The target was a monoacylglycerol lipase from Bacillaceae.

Target sequence: MERYDVIQGAESFYYKGNDIGILVSHGFMGTPQSMEYIGKELAEKGFTVYGLRLTGHGTHYYDIEQTTYQEWKQDFLNGYQRLKQECRHVFILGQSMGGTLTFHTASQGLDLDGVIAINPAMTSIPSMEPYRSRHTPRYLKEEHPDIKDPNVHEITYDKVPVRSMRELLSLMDETKERLSYVTCPALVLTSTVDNVVPPENSAYILNHIQSAEKRQHMLRNSYHVASMDFDKDTIVAQTAQFVQATVAKKKVHERIF

Starting nanobody (VHH), numbered sequentially along the chain: QVQLQESGGGLVQAGGSLRLSCTYSGQTANILFIGWFRQAPGKERETVATIDLGTGSAQYADAVKGRFTISRDNAKDTVYLEMNSLKPEDTAVYYCASFILDENFKDSLNWGQGTQVTVSS

Backbone model:
Amino acid sequence: MERYDVIQGAESFYYKGNDIGILVSHGFMGTPQSMEYIGKELAEKGFTVYGLRLTGHGTHYYDIEQTTYQEWKQDFLNGYQRLKQECRHVFILGQSMGGTLTFHTASQGLDLDGVIAINPAMTSIPSMEPYRSRHTPRYLKEEHPDIKDPNVHEITYDKVPVRSMRELLSLMDETKERLSYVTCPALVLTSTVDNVVPPENSAYILNHIQSAEKRQHMLRNSYHVASMDFDKDTIVAQTAQFVQATVAKKKVHERIF
Amino acid sequence: QVQLQESGGGLVQAGGSLRLSCTYSGQTANILFIGWFRQAPGKERETVATIDLGTGSAQYADAVKGRFTISRDNAKDTVYLEMNSLKPEDTAVYYCASFILDENFKDSLNWGQGTQVTVSS
Repeated sequence: MERYDVIQGAESFYYKGNDIGILVSHGFMGTPQSMEYIGKELAEKGFTVYGLRLTGHGTHYYDIEQTTYQEWKQDFLNGYQRLKQECRHVFILGQSMGGTLTFHTASQGLDLDGVIAINPAMTSIPSMEPYRSRHTPRYLKEEHPDIKDPNVHEITYDKVPVRSMRELLSLMDETKERLSYVTCPALVLTSTVDNVVPPENSAYILNHIQSAEKRQHMLRNSYHVASMDFDKDTIVAQTAQFVQATVAKKKVHERIF
Repeated sequence: QVQLQESGGGLVQAGGSLRLSCTYSGQTANILFIGWFRQAPGKERETVATIDLGTGSAQYADAVKGRFTISRDNAKDTVYLEMNSLKPEDTAVYYCASFILDENFKDSLNWGQGTQVTVSS
């Protein structure tokens, strides 16, 4: 399927921990490298953490061009299943398109304890909208990642297949129509300044999911790729608190009732 | 430290009603839920009801469903247990407890002193 080797540093990661598993996903054109700090810090808190690599990502832009969003959905289902084999509790943490896939997976009726999304894409990505119908050029030049901290480097491709942008948009359209099936606890982490995915995408999600517990935390010192930005430790803390509180409430209710 | 104070217990005839109050104070930011528990003489302590302080979601033991209502008033830092259609088997010491998750993710239940409820036939 993939024709090119995984870029050094773009490999998936798995940290074995306790019975609380967190599936961690990067976004469109990204790699597990963008999530490794978050994943490692969560693993140091005791969680089992699987940082998946989405099909076609982290190798060569020819590989992502040959990939459909159905394969990305399958990557999430496979990652969920791997964690469920070892963990009593499973959460999903996704950034950008990884956030889109997080909510899509949560809409499927799985035994999922909760979801966390960082700057999730859902309703629009303004720079990509013209390419819903336009098939030329075949590739666009990748701009610098939207990160406020100038001292970080994200592994990405230098070209974006326009076909792959349409796959992301199709995934967003499908997922948007399924938000009413999302009922698990949800935490959305939203940068106040996001030059790629407008913050209104997060508001739409929060207004359309049917979760009894849903909340938003604003990231005031980060841009789109917040997992590598100045608020990365806030993301770790907010995620860990949400995961632990959700599991603790379930466990104590099982004990006392 | 969280402090809990129960009030509202007393003697009531079967079929009657009582309202218990649990006022909490101190370092309350880490409380996830408040619960009511009861212990009859010679019996183990049992759960009556819980309420999530953030969402207001309540859960009840089967023995009290439809008769008891737990509620919250976050402005007064108080949780209530409204007990209707009381039966002699509801006679117990009723305890309020807070479920706390600390910064190291260690959970605990923190207990009040209890209030006596006696239901005469």

All structures and binding effects described here were computed, and none was measured.

The first mutant had tyrosine in place of the nanobody's Asp52, in CDR2, and serine in place of Phe105, in CDR3. Asp52 had formed a salt bridge with the target's Lys249, and Phe105 had rested on its Ala240 and Gln244. The mutant was a far poorer predicted binder than the starting design, which remained the parent. No reliable complex emerged. Losing either the charge pair or the large nonpolar side chain could have been responsible.

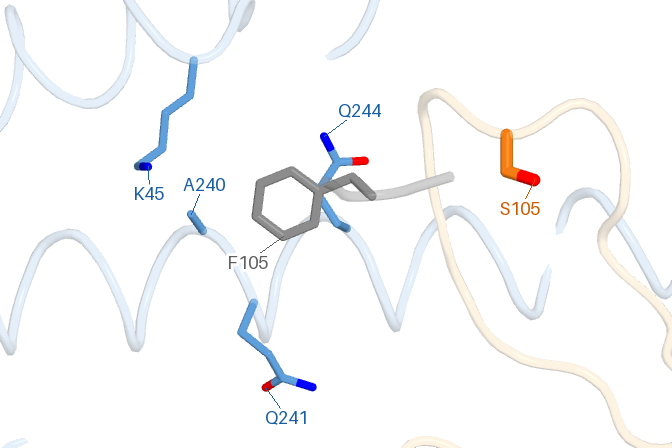
Serine in place of Phe105, laid onto the parent's pose near the target's Lys45, Ala240, Gln241 and Gln244, with the old side chain gray, the new one orange and target residues blue. Dashes in these pictures mark polar contacts in a single prediction; the discussion ignores those that don't recur across predictions.

The second mutant carried histidine in place of Phe33, a CDR1 residue that lay against the target's Val252, His253 and Ile256. Predicted affinity decreased sharply, and the parent was kept. The mutant could not be placed on the target with confidence. A smaller, more polar ring may have been ill suited to this largely nonpolar face of the helix.

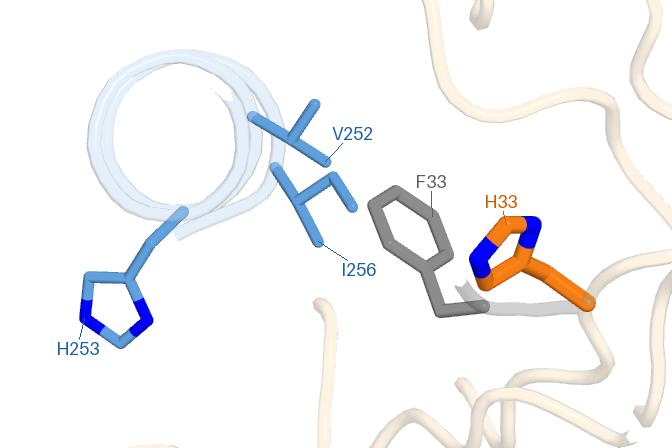
Histidine in place of Phe33, with the target's Val252, His253 and Ile256.

Glycine was next put in place of Leu101, in CDR3, whose side chain had covered Gln244, Ala245 and Ala248 of the target. The replacement was predicted to be severely damaging and was dropped. The modelled binding position was again uncertain. Glycine had no side chain to cover the alanines, and it may also have loosened the loop.

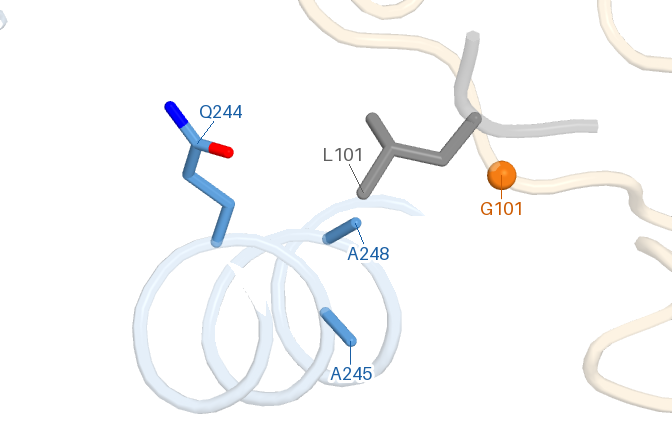
Glycine in place of Leu101, with the target's Gln244, Ala245 and Ala248.

The fourth mutant had serine in place of Thr55, a CDR2 residue that only grazed Ala212 in a target loop. It was a better predicted binder and became the parent. Ser55 lay against the target's Glu213, while the nanobody's Phe33 lost contact with Ile256 on the target. Removing threonine's methyl group may have let CDR2 settle more comfortably beside the target loop.

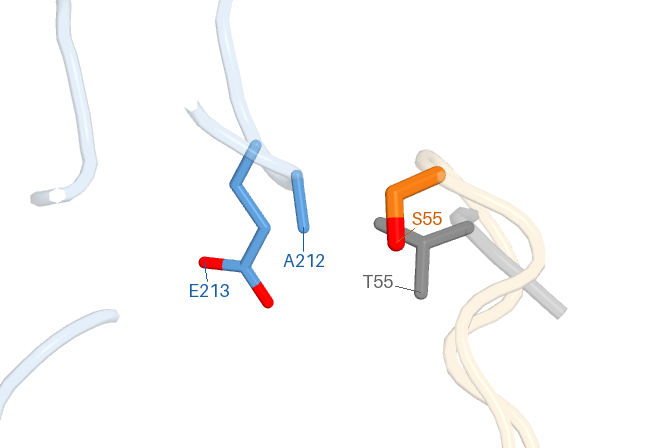
Serine in place of Thr55, with the target's Ala212 and Glu213.

Leucine was then introduced in place of Phe99, in CDR3, where the ring had touched the target's Ala248, Lys249 and Val252. Predicted affinity increased, and this mutant became the parent, retaining Ser55. Leu99 still met Lys249 and Val252, and the nanobody's Asp107 took up the contact with Ala248. The smaller side chain probably preserved the nonpolar packing while letting the rest of the loop approach the helix.

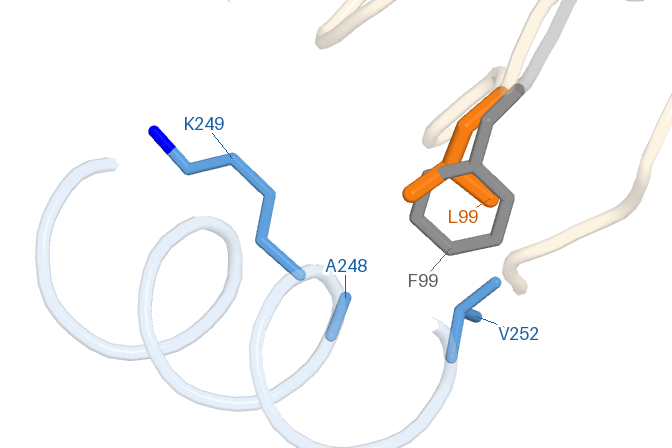
Leucine in place of Phe99, with the target's Ala248, Lys249 and Val252.

In the sixth mutant, histidine stood in place of Phe105, which had contacted the target's Ala240 and Gln244. This was expected to hurt binding and was not retained. His105 lay against Gln244 and hydrogen-bonded to it, but no longer reached Ala240. An exposed hydrogen bond competes with water, and this one apparently did not make up for the lost nonpolar contact.

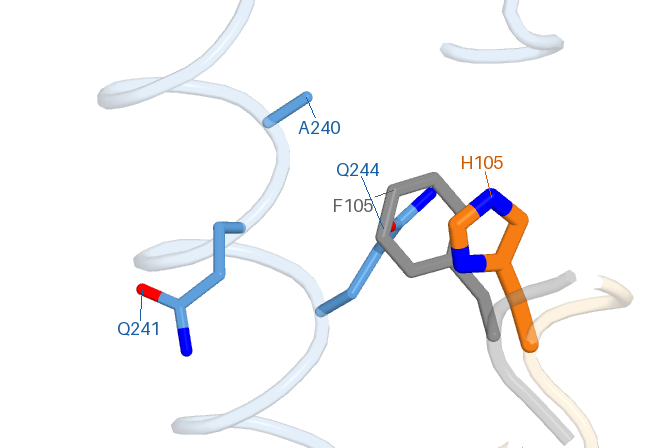
Histidine in place of Phe105, with the target's Ala240, Gln241 and Gln244.

The seventh mutant had methionine in place of Phe33, which in this parent touched the target's Val252 and His253. It was a poorer predicted binder and was set aside. Met33 kept His253 but exchanged Val252 for Lys249. The nanobody's framework also shifted: Phe37 and the hydrogen bond from Thr47 moved from the target's Ile256 to its Val252, and Glu46 met Ile256. In CDR2, Thr50 lost the target's Phe257. The rigid ring may have been needed to hold these neighbors in register.

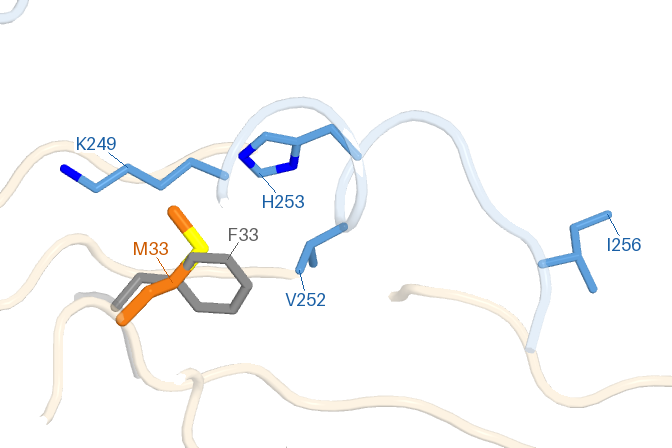
Methionine in place of Phe33, with the target's Lys249, Val252, His253 and Ile256.

Isoleucine was also tried in place of Phe33, the ring facing the target's Val252 and His253. Predicted affinity decreased greatly, leaving the parent unchanged. Ile33 touched only Lys249 on the target, although the nanobody's Gln59 gained a hydrogen bond to His253. Being nonpolar seemed insufficient here, as the short, branched side chain did not reach the ring's former partners.

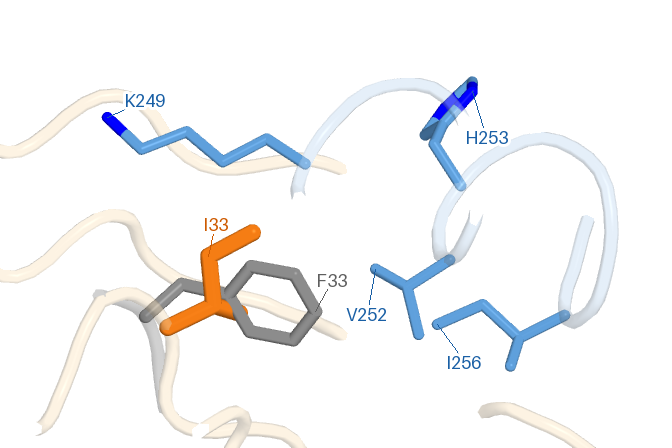
Isoleucine in place of Phe33, with the target's Lys249, Val252, His253 and Ile256.

The ninth mutant carried arginine in place of Ser57, a CDR2 residue in marginal contact with the target's Ala212. The replacement was predicted to be tolerated, without clear benefit, and was not adopted. Arg57 likewise only brushed Ala212, and the nanobody's Thr50 lost its packing against the target's His253. The added charge found no partner and probably remained in solvent.

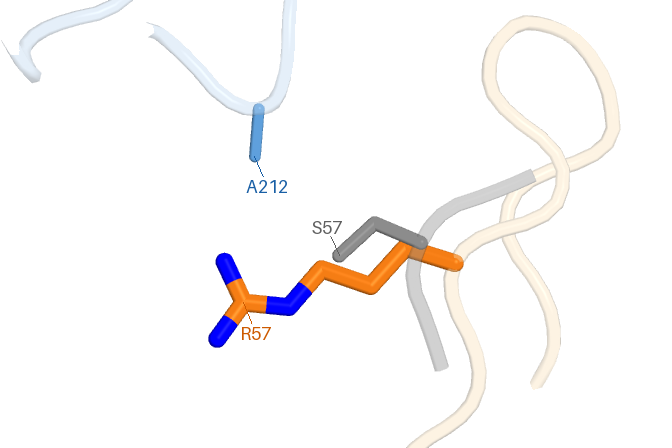
Arginine in place of Ser57, with the target's Ala212.

Leucine in place of Ser57 followed, at the same glancing contact with the target's Ala212. Predicted affinity was essentially unchanged, and serine stayed. Leu57 made fuller contact with Ala212, while the nanobody's Phe105 lost the target's Ala240. Together with the arginine result, this suggested a peripheral position that contributed little.

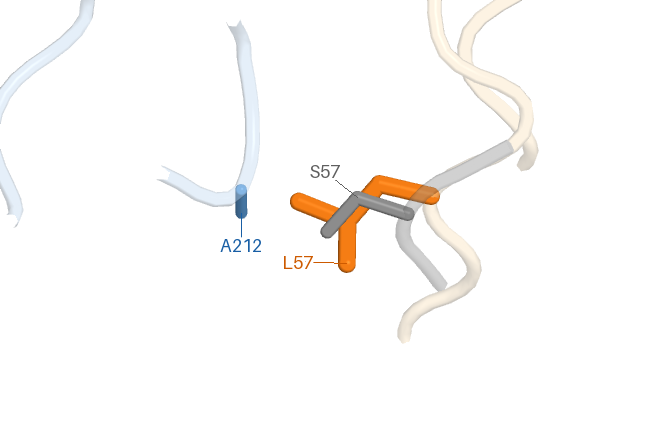
Leucine in place of Ser57, with the target's Ala212.

The eleventh mutant combined alanine in place of Thr50 with aspartate in place of Leu99. Thr50 had hydrogen-bonded to the target's His253 and lain against both it and Phe257, while Leu99 had touched the target's Lys249 and Val252. The pair was predicted to be highly damaging and was discarded. No dependable binding arrangement was found. Alanine removed a hydrogen-bonding hydroxyl and aspartate put a charge at a nonpolar contact, but their effects could not be separated.

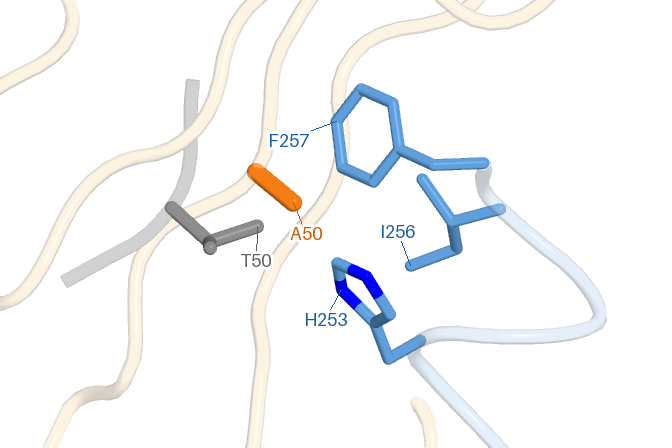
Alanine in place of Thr50, with the target's His253, Ile256 and Phe257.

Glycine was next placed at the position of Ser55, which rested on the target's Glu213. This was expected neither to help nor to hurt appreciably, so the parent kept serine. Gly55 engaged Glu213 through a backbone hydrogen bond. The comparable results for glycine and serine suggested that small size mattered more here than the hydroxyl.

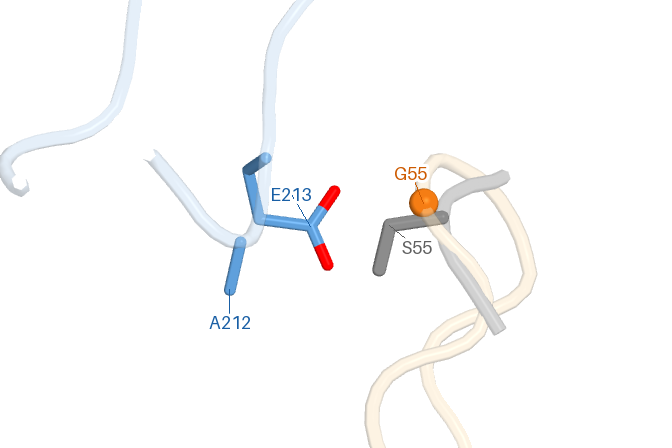
Glycine in place of Ser55, with the target's Ala212 and Glu213.

The thirteenth mutant had histidine in place of Thr50, the CDR2 residue that hydrogen-bonded to the target's His253 and touched its Phe257. It was a much poorer predicted binder and was not carried forward. His50 preserved threonine's contacts, including the hydrogen bond, but the nanobody's Phe33 lost His253. The larger ring may have crowded Phe33, although the contacts alone hardly explained so large a decrease.

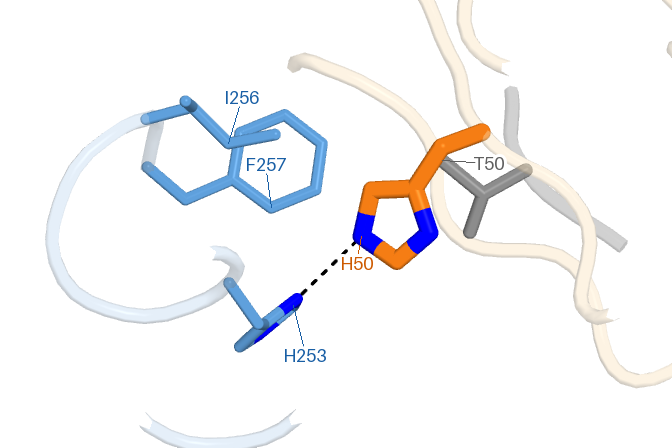
Histidine in place of Thr50, with the target's His253, Ile256 and Phe257.

Tyrosine was then put in place of Leu99, which lay on the target's Lys249 and Val252. Predicted affinity decreased, and leucine was retained. Tyr99 kept both contacts and reached the target's Ala248, which the nanobody's Leu101 also gained and its Asp107 lost. Phe33 regained the target's Ile256. Both aromatic residues at position 99 thus fared worse than leucine despite a broader reach, perhaps because a ring kept Asp107 from the helix.

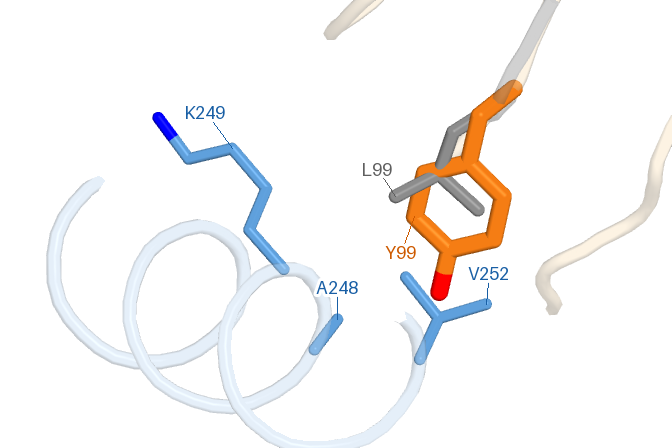
Tyrosine in place of Leu99, with the target's Ala248, Lys249 and Val252.

The fifteenth mutant had tyrosine in place of Phe33, adding a hydroxyl to the ring that met the target's Val252 and His253. This was expected to hurt binding severely, and the parent stood. Tyr33 kept Val252 but exchanged His253 for Ile256, and the nanobody's Thr50 lost both its hydrogen bond and its packing with His253. There was probably no room for the hydroxyl without disturbing this neighboring contact.

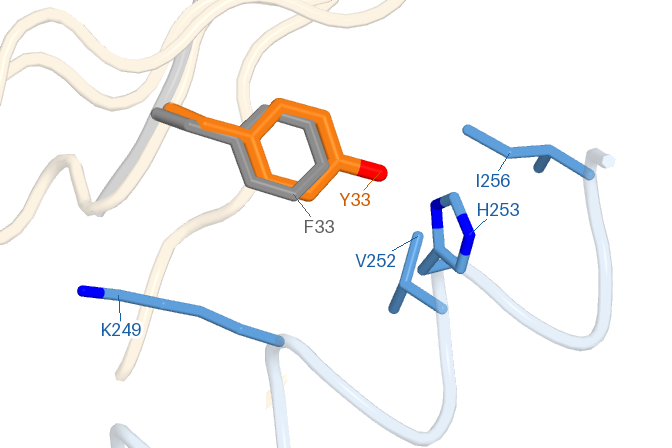
Tyrosine in place of Phe33, with the target's Lys249, Val252, His253 and Ile256.

The sixteenth mutant paired serine in place of Gly56 with leucine in place of Phe105. Gly56, in CDR2, had made no persistent contact with the target, whereas Phe105 had covered its Ala240 and Gln244. The combination was predicted to be advantageous and became the parent. Ser56 also lacked a persistent contact, and Leu105 kept both of phenylalanine's partners. Leucine may have fitted the helix more neatly, or serine may have steadied CDR2, but neither was tested alone.

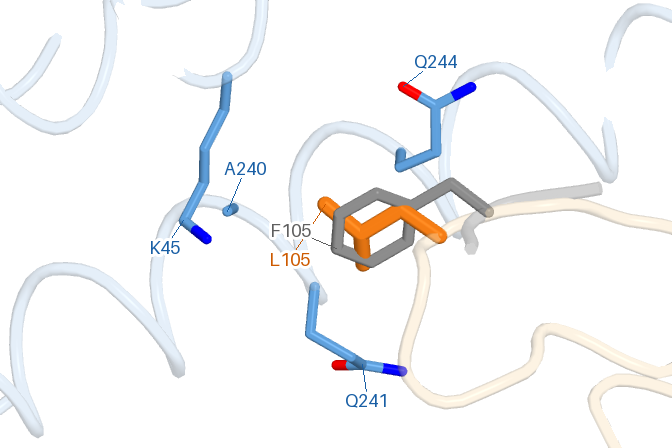
Leucine in place of Phe105, with the target's Lys45, Ala240, Gln241 and Gln244.

Glutamine was then tried in place of Asp52, which formed a salt bridge with the target's Lys249 but also sat near its like-charged Glu213. Predicted affinity decreased steeply, and aspartate was kept. The modelling gave no trustworthy complex. The attraction to Lys249 probably outweighed any repulsion from Glu213, in keeping with the earlier double mutant that also lacked Asp52.

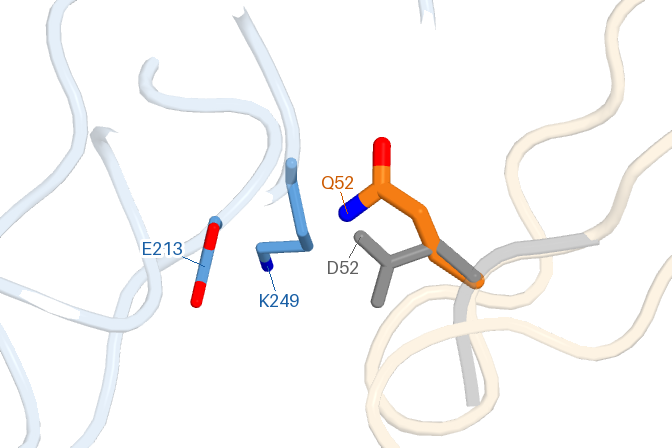
Glutamine in place of Asp52, laid onto the parent's pose, with the target's Glu213 and Lys249.

The best design overall was the sixteenth mutant, with serine in place of both Thr55 and Gly56, and leucine in place of both Phe99 and Phe105. It was a far better predicted binder than the starting nanobody, and its interface was modelled with confidence.

Final sequence: QVQLQESGGGLVQAGGSLRLSCTYSGQTANILFIGWFRQAPGKERETVATIDLGSSSAQYADAVKGRFTISRDNAKDTVYLEMNSLKPEDTAVYYCASLILDENLKDSLNWGQGTQVTVSS

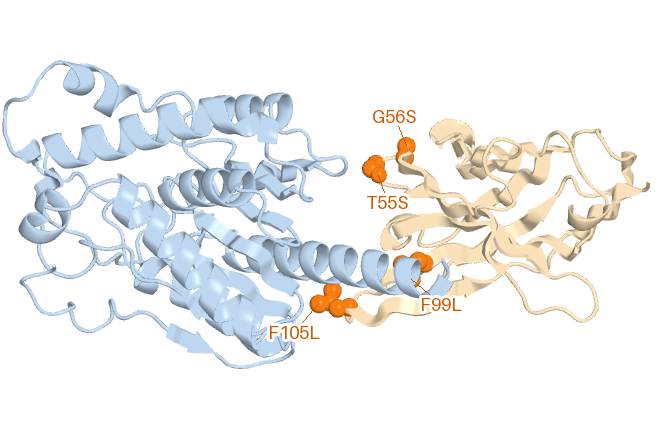
The whole final complex, with the target pale blue, the nanobody pale orange and side chains that differ from the start as orange spheres.

Overall, the predictions favored nonpolar coverage of the target's C-terminal helix, from Ala240 to Ile256, supported by well-placed polar contacts. On the nanobody, they favored phenylalanine at 33 against the target's Val252 and His253, aspartate at 52 opposite its Lys249, and compact threonine at 50 hydrogen-bonded to its His253. In CDR3, they favored leucine at 99 and 101 and a nonpolar side chain at 105, where leucine was advantageous in combination with Ser56. Position 55 suited serine or glycine, and 57 was permissive. The nanobody's Leu32, Phe37, Thr47 and Gln59 also contacted the target but were never varied. The predictions argued against every tested replacement of Phe33, loss of the charge at 52, histidine at 50 or 105, an aromatic ring at 99 and glycine at 101. An extra contact or hydrogen bond gave no predicted advantage in several mutants where it came at the expense of existing packing.